# A minibinder for Nitzschia ribosomal protein S10

## The starting design

The starting design is an 84-residue minibinder that lays its first strand along an exposed strand of ribosomal protein S10 from Nitzschia.

Target sequence: MNFKKIKIKLEAFEYSALYLSEKKFINTILKNSLILARLSIINLPVEKKIYCVLRSPHTDKDSREHFEMKKHKKIIYIFYKSNLSIINLLQNTDLKPGVSCSIESF

Starting sequence: GEEEEPEALMIIDAELGENGELDLTVLIVDENGEILEETEMEFQVEGESEEEREEEAEEIIDEVREMHKERYEEIEEELREKLQ

Computed backbone of the complex, before any changes:
């Protein structure tokens, strides 16, 4: 009767890809039985990245452009019994392109 | 090991805003993923950094989970009785 904790962090610059990938993980968890004790999903604030691109020192109007990119982030915590290796199932889940995923087991 | 599986799962869906607004949705679902109960709660986290606010949010989520433990156990027992 050993409980394990898994942390899944999902990041993407496109929200729809992140949402669909989260749905795929949740569906995988639910479809493979309720051996889980608890599930927590944390939708984190958007991380704004601003890039200052310098091209040539001799051109003023184009040399200091600012690009804003928004990185969307989610954390999924899973607490489960160790009857089934859910980690292998999660690692085999097909994520949408552009979605970064990290899985930690404690 | 299916005889020892829980019949219901508690899911906490949290939305953390950049100003520390924390909106929680507590769900209790059955083995098919159908929602048996849904509760919404609102909190404010006060951490100075985003990392501190994330940790505070996780602590609040743990407290909310404990507040709903009795209700979860009631629902789980009702479902288990159906399977006898």
């Amino acid at each position: 009767m050993n409980f394990k904790k898994i942390k899944i962090k999902l990041e993407a610059f496109e929200y729809s890809a992140l949402y669909l990938s989260e749905k795929k993980f949740i569906n995988t968890i639910l479809k493979n039985s309720l051996i889980l004790a608890r599930l927590s999903i944390i939708n984190l604030p958007v991380e704004k990245k601003i890039y200052c691109v310098l091209r040539s020192p001799h051109t003023d109007k184009d040399s200091r452009e600012h690009f804003e990119m928004k990185k969307h982030k989610k954390i999924i915590y899973i607490f489960y019994k160790s009857n089934l290796s859910i980690i292998n199932l999660l690692q085999n889940t097909d994520l949408k392109p552009g979605v970064s995923c990290s899985i930690e087991s404690f | 090991g299916e005889e020892e599986e829980p019949e219901a799962l508690m899911i906490i869906d949290a939305e953390l805003g950049e100003n520390g607004e924390l909106d929680l949705t507590v769900l209790i679902v059955d083995e098919n993923g159908e929602i048996l109960e849904e509760t919404e709660m609102e909190f404010q986290v006060e951490g100075e950094s985003e990392e501190e606010r994330e940790e505070e949010a996780e602590e609040i989520i743990d407290e909310v989970r404990e507040m709903h433990k009795e209700r979860y156990e009631e629902i789980e027992e009702e479902l288990r009785e159906k399977l006898q």

The backbone of binder residues Met10, Ile12, Ala14 and Leu16 hydrogen bonds to that of target Leu39, Ile41 and Asn43. The binder's first helix lies alongside, meeting target Ser40, Ile42, Leu44 and Tyr77, while its amino-terminal loop rests against target Leu34 and Ile35.

All structures and effects described here come from computation, and none has been measured. Each round makes one or more replacements in the parent, the best design up to that point. Residues belong to the binder unless marked as the target's.

## The paired strand and its surroundings

Given I12L/A14I in round 1, the model expects diminished binding. In the parent, Ile12 and Ala14 pair through their backbones with target Leu39, Ile41 and Asn43, and Ala14 fits against target Ile42. The variant yields no reliable complex. A branched side chain may crowd the space that alanine occupies, although the two replacements cannot be separated. The starting design remains the parent.

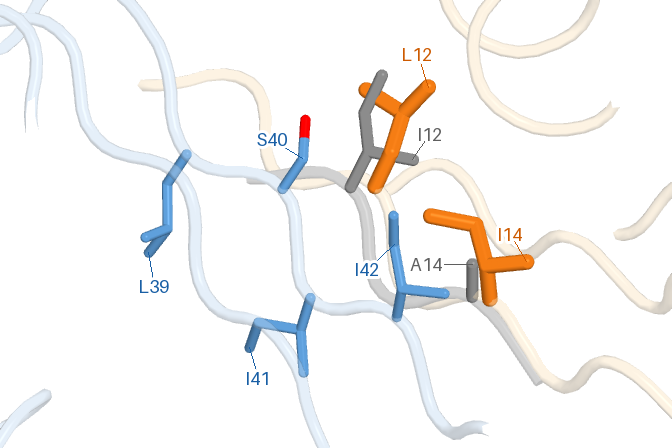
I12L/A14I beside target Leu39 to Ile42, with old side chains in gray, new ones in orange and target residues in blue. Dashes in these pictures mark polar contacts in a single prediction; some don't hold up in repeat predictions, and the text doesn't count them.

Round 2 looks at E31K, and the prediction is enhanced binding. Glu31, in a loop, only grazes target Leu30 and Leu34, and Lys31 makes no lasting contact with the target. The contacts therefore do not explain the gain. Lys31 is carried forward.

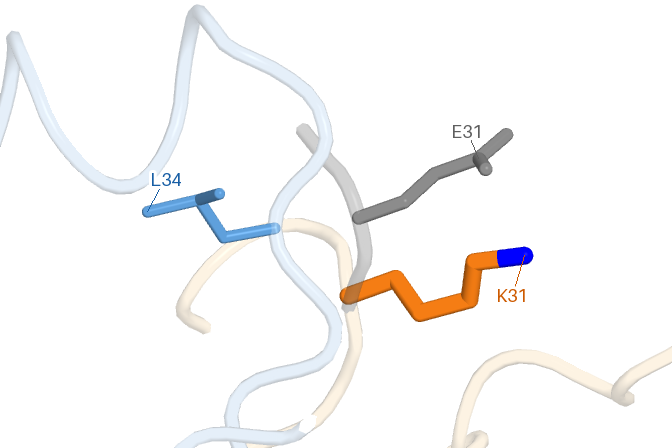
E31K near target Leu34.

In predicted binding, the L16E/E54A/E58Y variant of round 3 is severely impaired. In the parent, Leu16 pairs with target Asn43 and lies against target Pro45. On the helix, Glu54 contacts target Leu44 and Ile75, and Glu58 hydrogen bonds to target Tyr77. The variant cannot be placed with confidence. Putting charge beside a proline while reshaping the helix face may disturb too much at once, and the parent is kept.

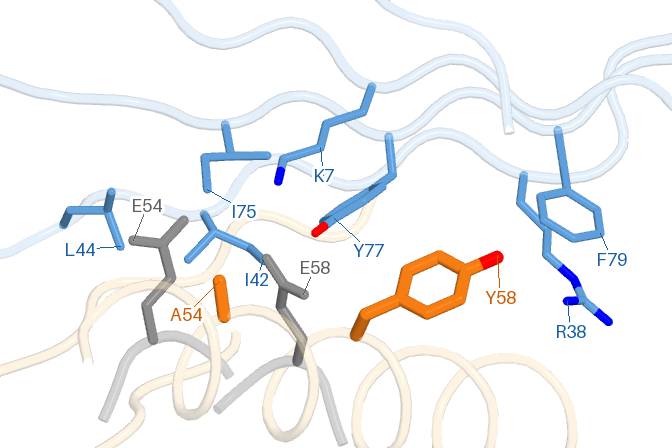
E54A and E58Y facing target Ile42, Leu44, Ile75 and Tyr77.

The P6V/A14K/E15F variant of round 4 is predicted to bind far less strongly than the parent. Before the change, Pro6 touches target Ile35, Ala14 sits against target Ile42, and Glu15 brushes target Asn43. Again no dependable complex emerges, and the variant is dropped. Both variants that enlarge Ala14 lose a defined binding mode, which suggests limited room there, though each carries other replacements.

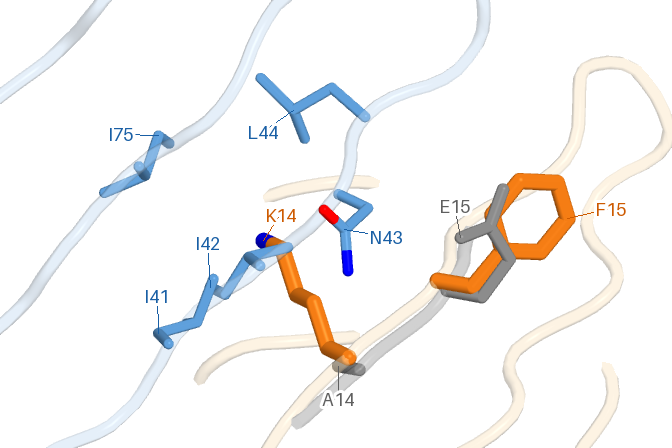
A14K and E15F near target Ile41 to Leu44, with the variant laid onto the parent's pose.

Round 5 introduces I12V, and predicted affinity is maintained. Valine makes the same backbone hydrogen bonds to target Leu39 and Ile41 as isoleucine. Both are beta-branched and suit a strand, so the extra carbon appears to add little. With no gain, Ile12 stays.

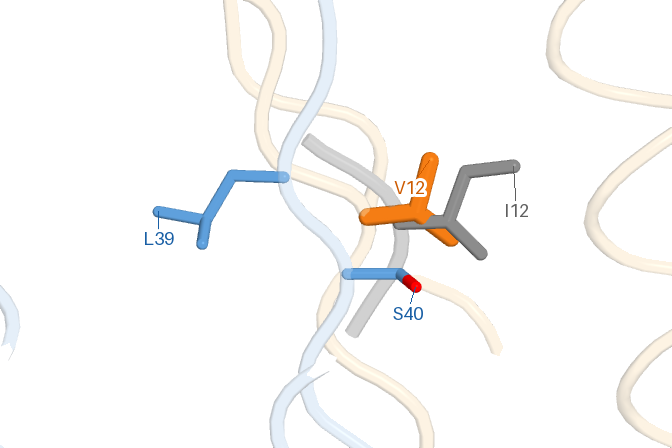
I12V opposite target Leu39 and Ser40.

## The amino-terminal loop and the start of the strand

With E3T in round 6, the model expects binding to be essentially unaltered. Glu3 lies against target Ile35, whereas the shorter threonine finds no steady partner. This contact at the chain's tip seems dispensable, and the parent stands.

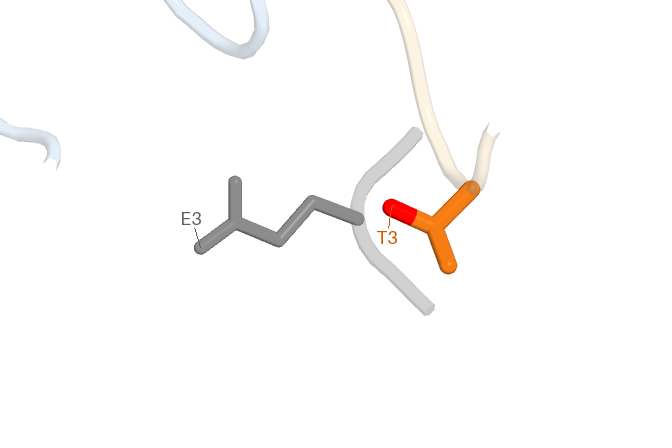
E3T, with the parent laid onto the new pose and no target residue close enough to be drawn.

For L9I in round 7, the prediction is little effect on binding. Leu9 rests on target Ala37 and Arg38, while isoleucine only skims these and target Leu30 and Leu36. Keeping a hydrophobic side chain of the same size may be enough to offset the looser fit. Leu9 is retained.

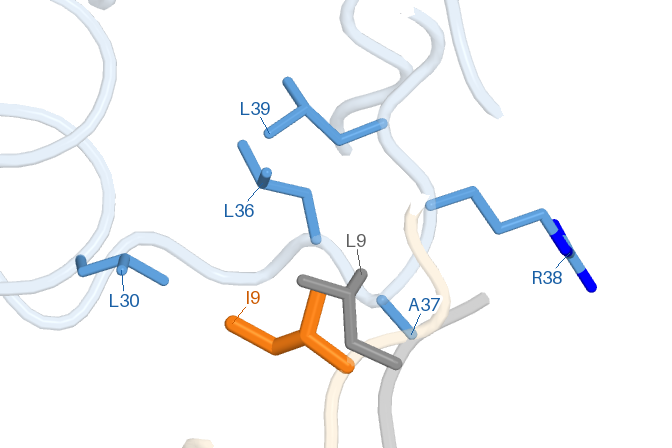
L9I among target Leu30 and Leu36 to Leu39.

The L9R/E18A/E58P variant of round 8 shows impaired binding in the model. Arg9 leaves target Ala37 and Arg38 for target Leu30, bringing charge to a largely hydrophobic patch. Ala18 nearly loses the contact Glu18 had with target Pro45. Pro58 still touches target Tyr77 but cannot hydrogen bond to it, and proline tends to distort a helix. Any of these could contribute. Although Glu5 gains contact with target Ser33 and Glu54 a salt bridge to target Lys73, the variant is set aside.

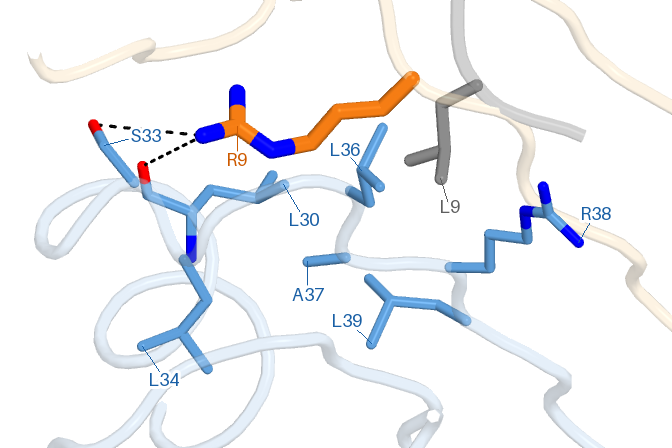
L9R near target Leu30 and Leu36 to Leu39.

## The middle and far end of the strand

The D13E variant of round 9 appears, by computation, to bind less strongly than the parent. Asp13 hydrogen bonds to target Asn43, but the longer glutamate loses that bond and scarcely reaches target Ile41. Glu50 also comes close to the like-charged target Glu47. The likely cost is a polar contact given up with nothing in return, and Asp13 is kept.

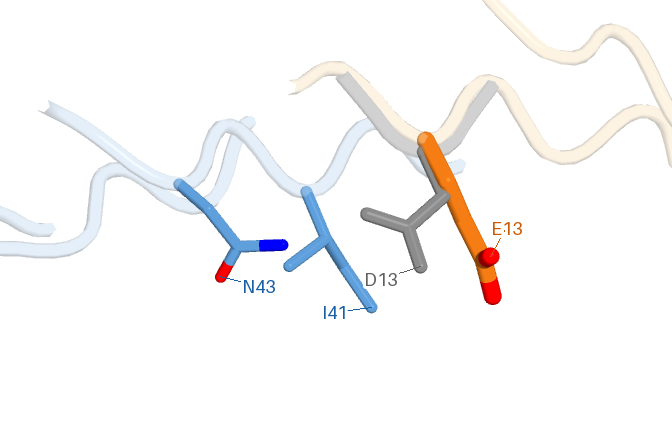
D13E beside target Ile41 and Asn43.

Round 10 brings D13R/L16I, and predicted affinity improves. Arg13 also gives up the bond to target Asn43, but it lies along target Ile41 and forms a salt bridge with target Glu22, despite the nearby positive charge of target Lys74. Ile16 preserves the backbone pairing and the contact with target Pro45, and adds target Ile42.

The neighbors adjust as well. Glu15 now hydrogen bonds to target Asn43, while Ala14 loses a bond to it. Glu50 takes over target Leu44 from Glu54, which forms a salt bridge with target Lys7. Arginine plausibly supplies the compensation that glutamate could not, though its share of the gain is not isolated. Both replacements enter the parent.

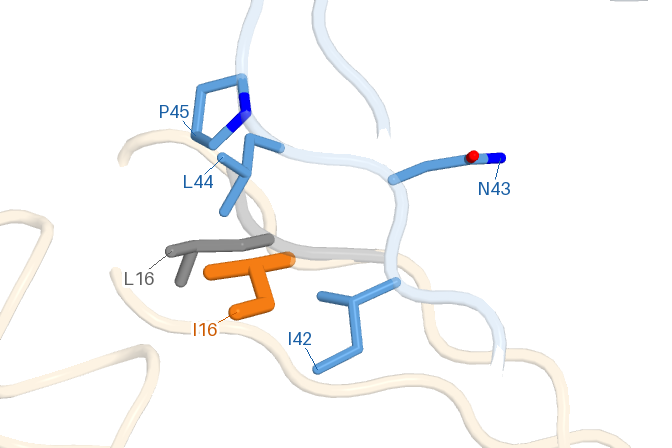
L16I against target Ile42 to Pro45.

Given E15G in round 11, the model expects weaker binding. Glu15 both rests against target Asn43 and hydrogen bonds to it, and glycine keeps almost none of this. Glu3 also loses a salt bridge to target Lys81, and Glu50 loses contact with target Leu44. Removing the side chain probably both uncovers the asparagine and loosens the strand. Glu15 stays.

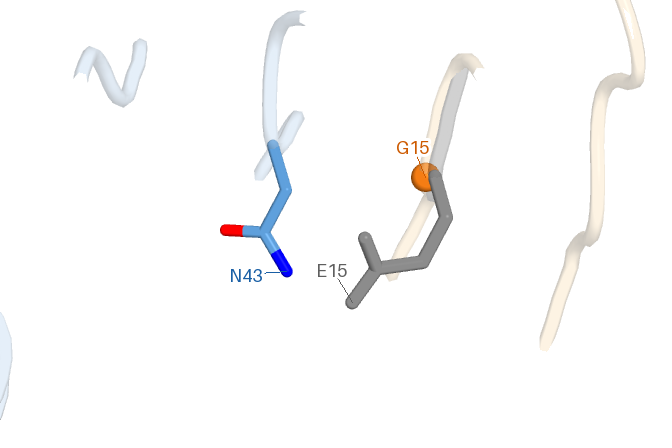
E15G next to target Asn43.

## The helix and the loop on either flank

Round 12 examines E50D, and the prediction is stronger binding. Asp50, on the helix, keeps the contact with target Leu44 and the salt bridge to target Lys73, though it no longer lies against that lysine. Arg53 newly meets target Pro45. The shorter acid may let this end of the helix settle more closely. Asp50 is carried forward.

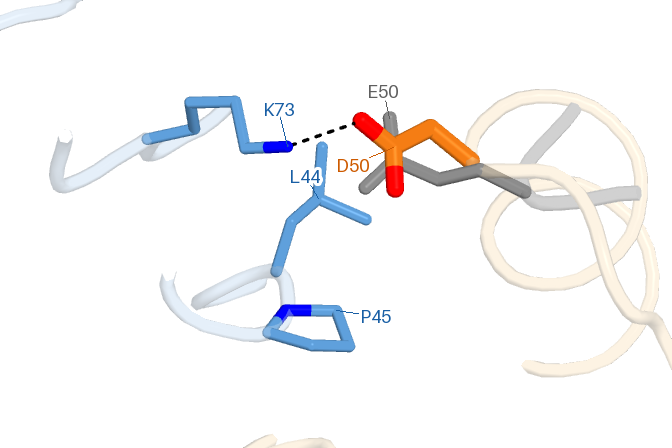
E50D near target Leu44, Pro45 and Lys73.

In modelled binding, the E4D variant of round 13 is effectively unchanged. Either acid only brushes target Ile35. Elsewhere, Glu58 gains contact with target Ile42 and loses its hydrogen bond to target Tyr77, and Glu5 loses one to target Ser33. These shifts have little net effect, and the parent is kept.

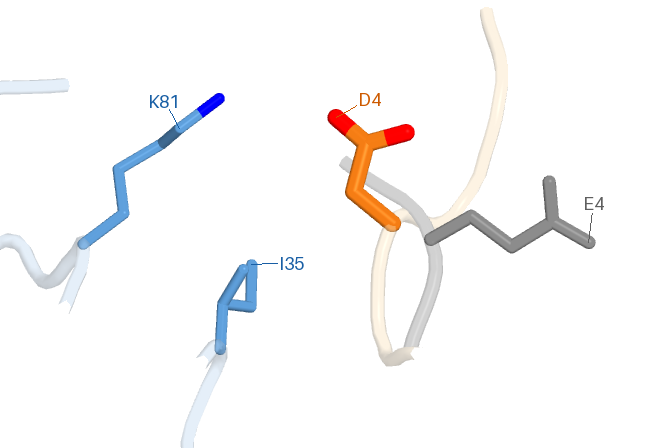
E4D near target Ile35 and Lys81.

The E3M variant of round 14 is expected to bind about as strongly as the parent. Methionine keeps neither the contact with target Ile35 nor the salt bridge to target Lys81. As with threonine, losing the interactions of Glu3 seems to cost little, perhaps because the chain end is mobile. Glu3 remains.

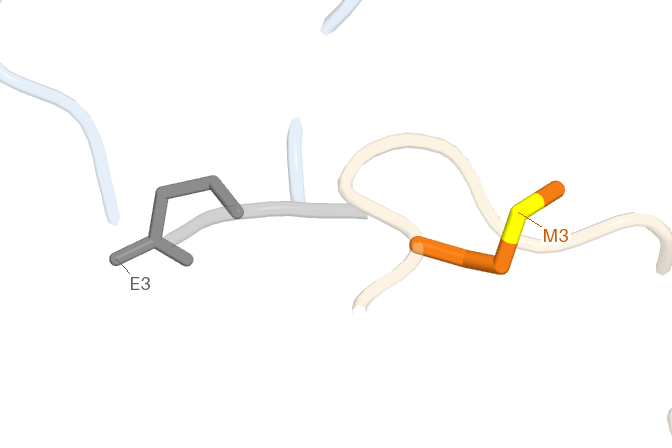
E3M, with the parent laid onto the new pose and no target residue near enough to appear.

Round 15 makes E5Y/P6S/E58L, and computed affinity improves. Glu5 contacts and hydrogen bonds to target Ser33, whereas Tyr5 spreads across target Ser33, Leu34 and Ile35. Pro6 has no steady contact in this parent. Serine, which has the backbone NH and hydroxyl that proline lacks, hydrogen bonds to the backbone of target Leu34 and Leu36. On the helix, Leu58 trades the hydrogen bond to target Tyr77 for hydrophobic contact with both that ring and target Ile42.

Leu9 moves from target Leu36 onto target Ile29, Leu30 and Ala37, while Ala14 and Ile16 lose touch with target Ile42. A better anchored loop and a more hydrophobic helix face are both plausible causes. All three replacements are carried forward.

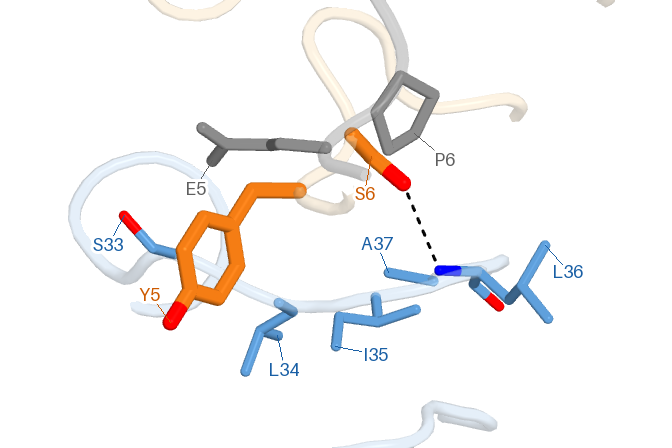
E5Y and P6S along target Ser33 to Ala37.

## Side chains along the helix and strand

With R53K in round 16, the model expects much the same binding. Lysine rests on target Pro45 as arginine does, and Ala14 regains contact with target Ile42. The guanidinium group thus appears unnecessary, but with no gain Arg53 stays.

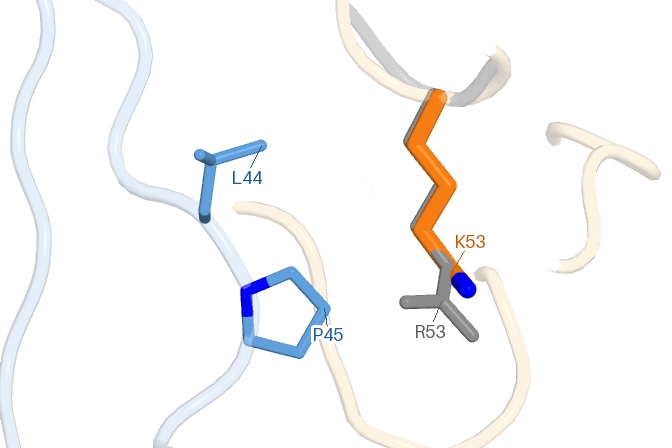
R53K beside target Leu44 and Pro45.

For E15M/R53V/E54Q in round 17, the prediction is no appreciable change. Met15 still covers target Asn43, without the hydrogen bond, and Val53 only grazes target Leu44 and Pro45. Gln54 loses the salt bridge to target Lys7 and some contact with target Tyr77, but still hydrogen bonds to that tyrosine and touches target Ile75. Ala14 recovers a backbone bond to target Asn43. Set beside E15G, this suggests that having a side chain at position 15 matters more than its charge, although compensation is possible. The parent stands.

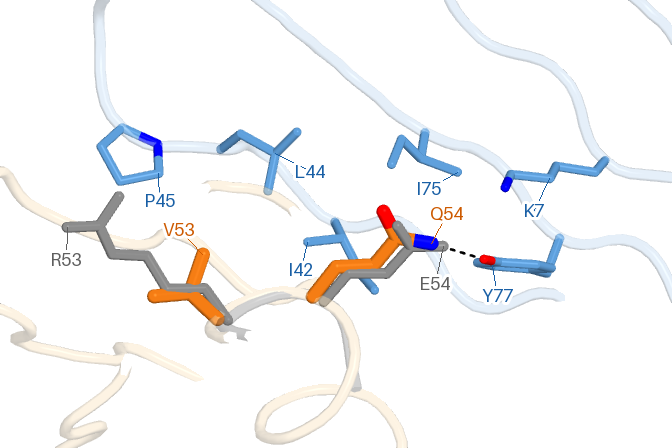
R53V and E54Q near target Lys7, Leu44, Pro45, Ile75 and Tyr77.

The Y5L/L9M/R65W variant of round 18 is impaired in predicted binding. Leu5 reaches only target Ser33, giving up the tyrosine's hold on target Leu34 and Ile35. Met9 keeps target Leu30 but exchanges target Ile29, Ala37 and Arg38 for target Leu36 and Leu39. Trp65 lies on target Ala37 and Arg38 and removes the like-charge pairing with the latter, but forfeits the hydrogen bonds of Arg65 to target Ser40 and the backbone of target Leu39.

Ile11 also loses target Ile26 and Ile41. The losses apparently outweigh a new salt bridge from Asp62 to target Arg38 and renewed contact between Ala14 and target Ile42. The variant is not kept.

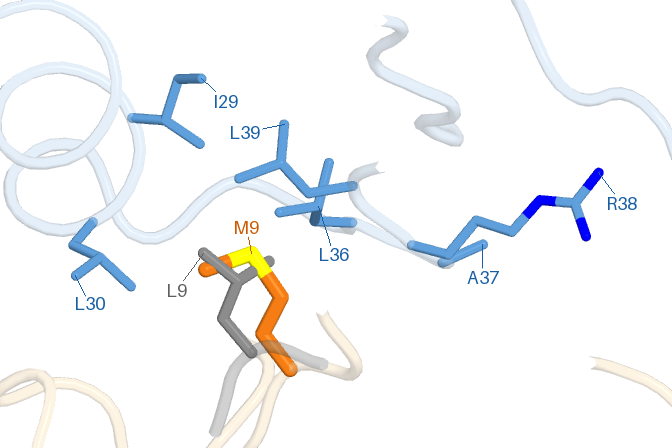
L9M among target Ile29, Leu30 and Leu36 to Leu39.

## The resulting design

The best design is that of round 15, which differs from the start by E5Y/P6S/D13R/L16I/E31K/E50D/E58L. Its interface is modelled with confidence, and it is predicted to bind far better than the starting design.

Final sequence: GEEEYSEALMIIRAEIGENGELDLTVLIVDKNGEILEETEMEFQVEGESDEEREEEALEIIDEVREMHKERYEEIEEELREKLQ

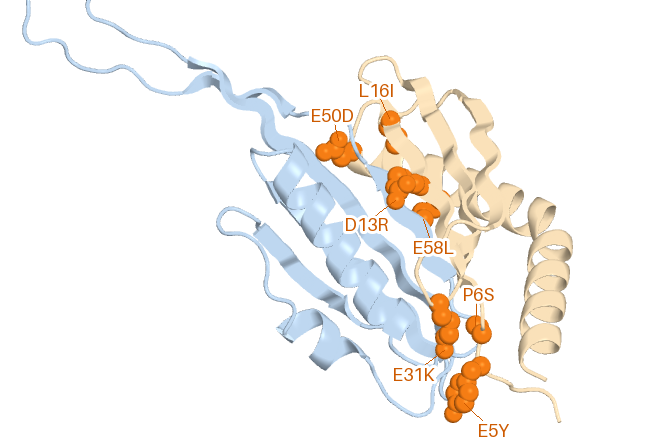
The whole final complex, with the target in pale blue, the binder in pale orange and the side chains that differ from the start as orange spheres.

## What this target wants from a binder

The predictions favor a strand that pairs, through positions 10, 12, 14 and 16, with the backbone of target Leu39, Ile41 and Asn43. Isoleucine or valine suits position 12, and alanine is the safest choice at 14. Hydrophobic side chains at 9 and 11 cover target Ile26, Ile29, Leu30 and Leu39, and one at 16 meets target Pro45. The favored strand also has arginine at 13 to reach target Glu22, and a long side chain at 15 to cover target Asn43.

On the helix, the model favors aspartate at 50 beside target Lys73 and a hydrogen-bonding side chain at 54 for target Tyr77. Ala57, Leu58 and Ile61 form a hydrophobic face over target Ile42, and Arg65 bonds to target Leu39 and Ser40. In the loop, Tyr5 and Ser6 hold target Ser33 to Leu36, though their benefit is seen only together with Leu58. Positions 3, 4 and 53 tolerate the replacements tried, and Lys31 is favored for reasons the contacts do not reveal.

The predictions argue directly against glutamate at 13 and glycine at 15. On the weaker evidence of combined replacements, they also discourage bulk at 14, charge at 9 or 16, proline or tyrosine at 58, and giving up Tyr5 and Arg65 together.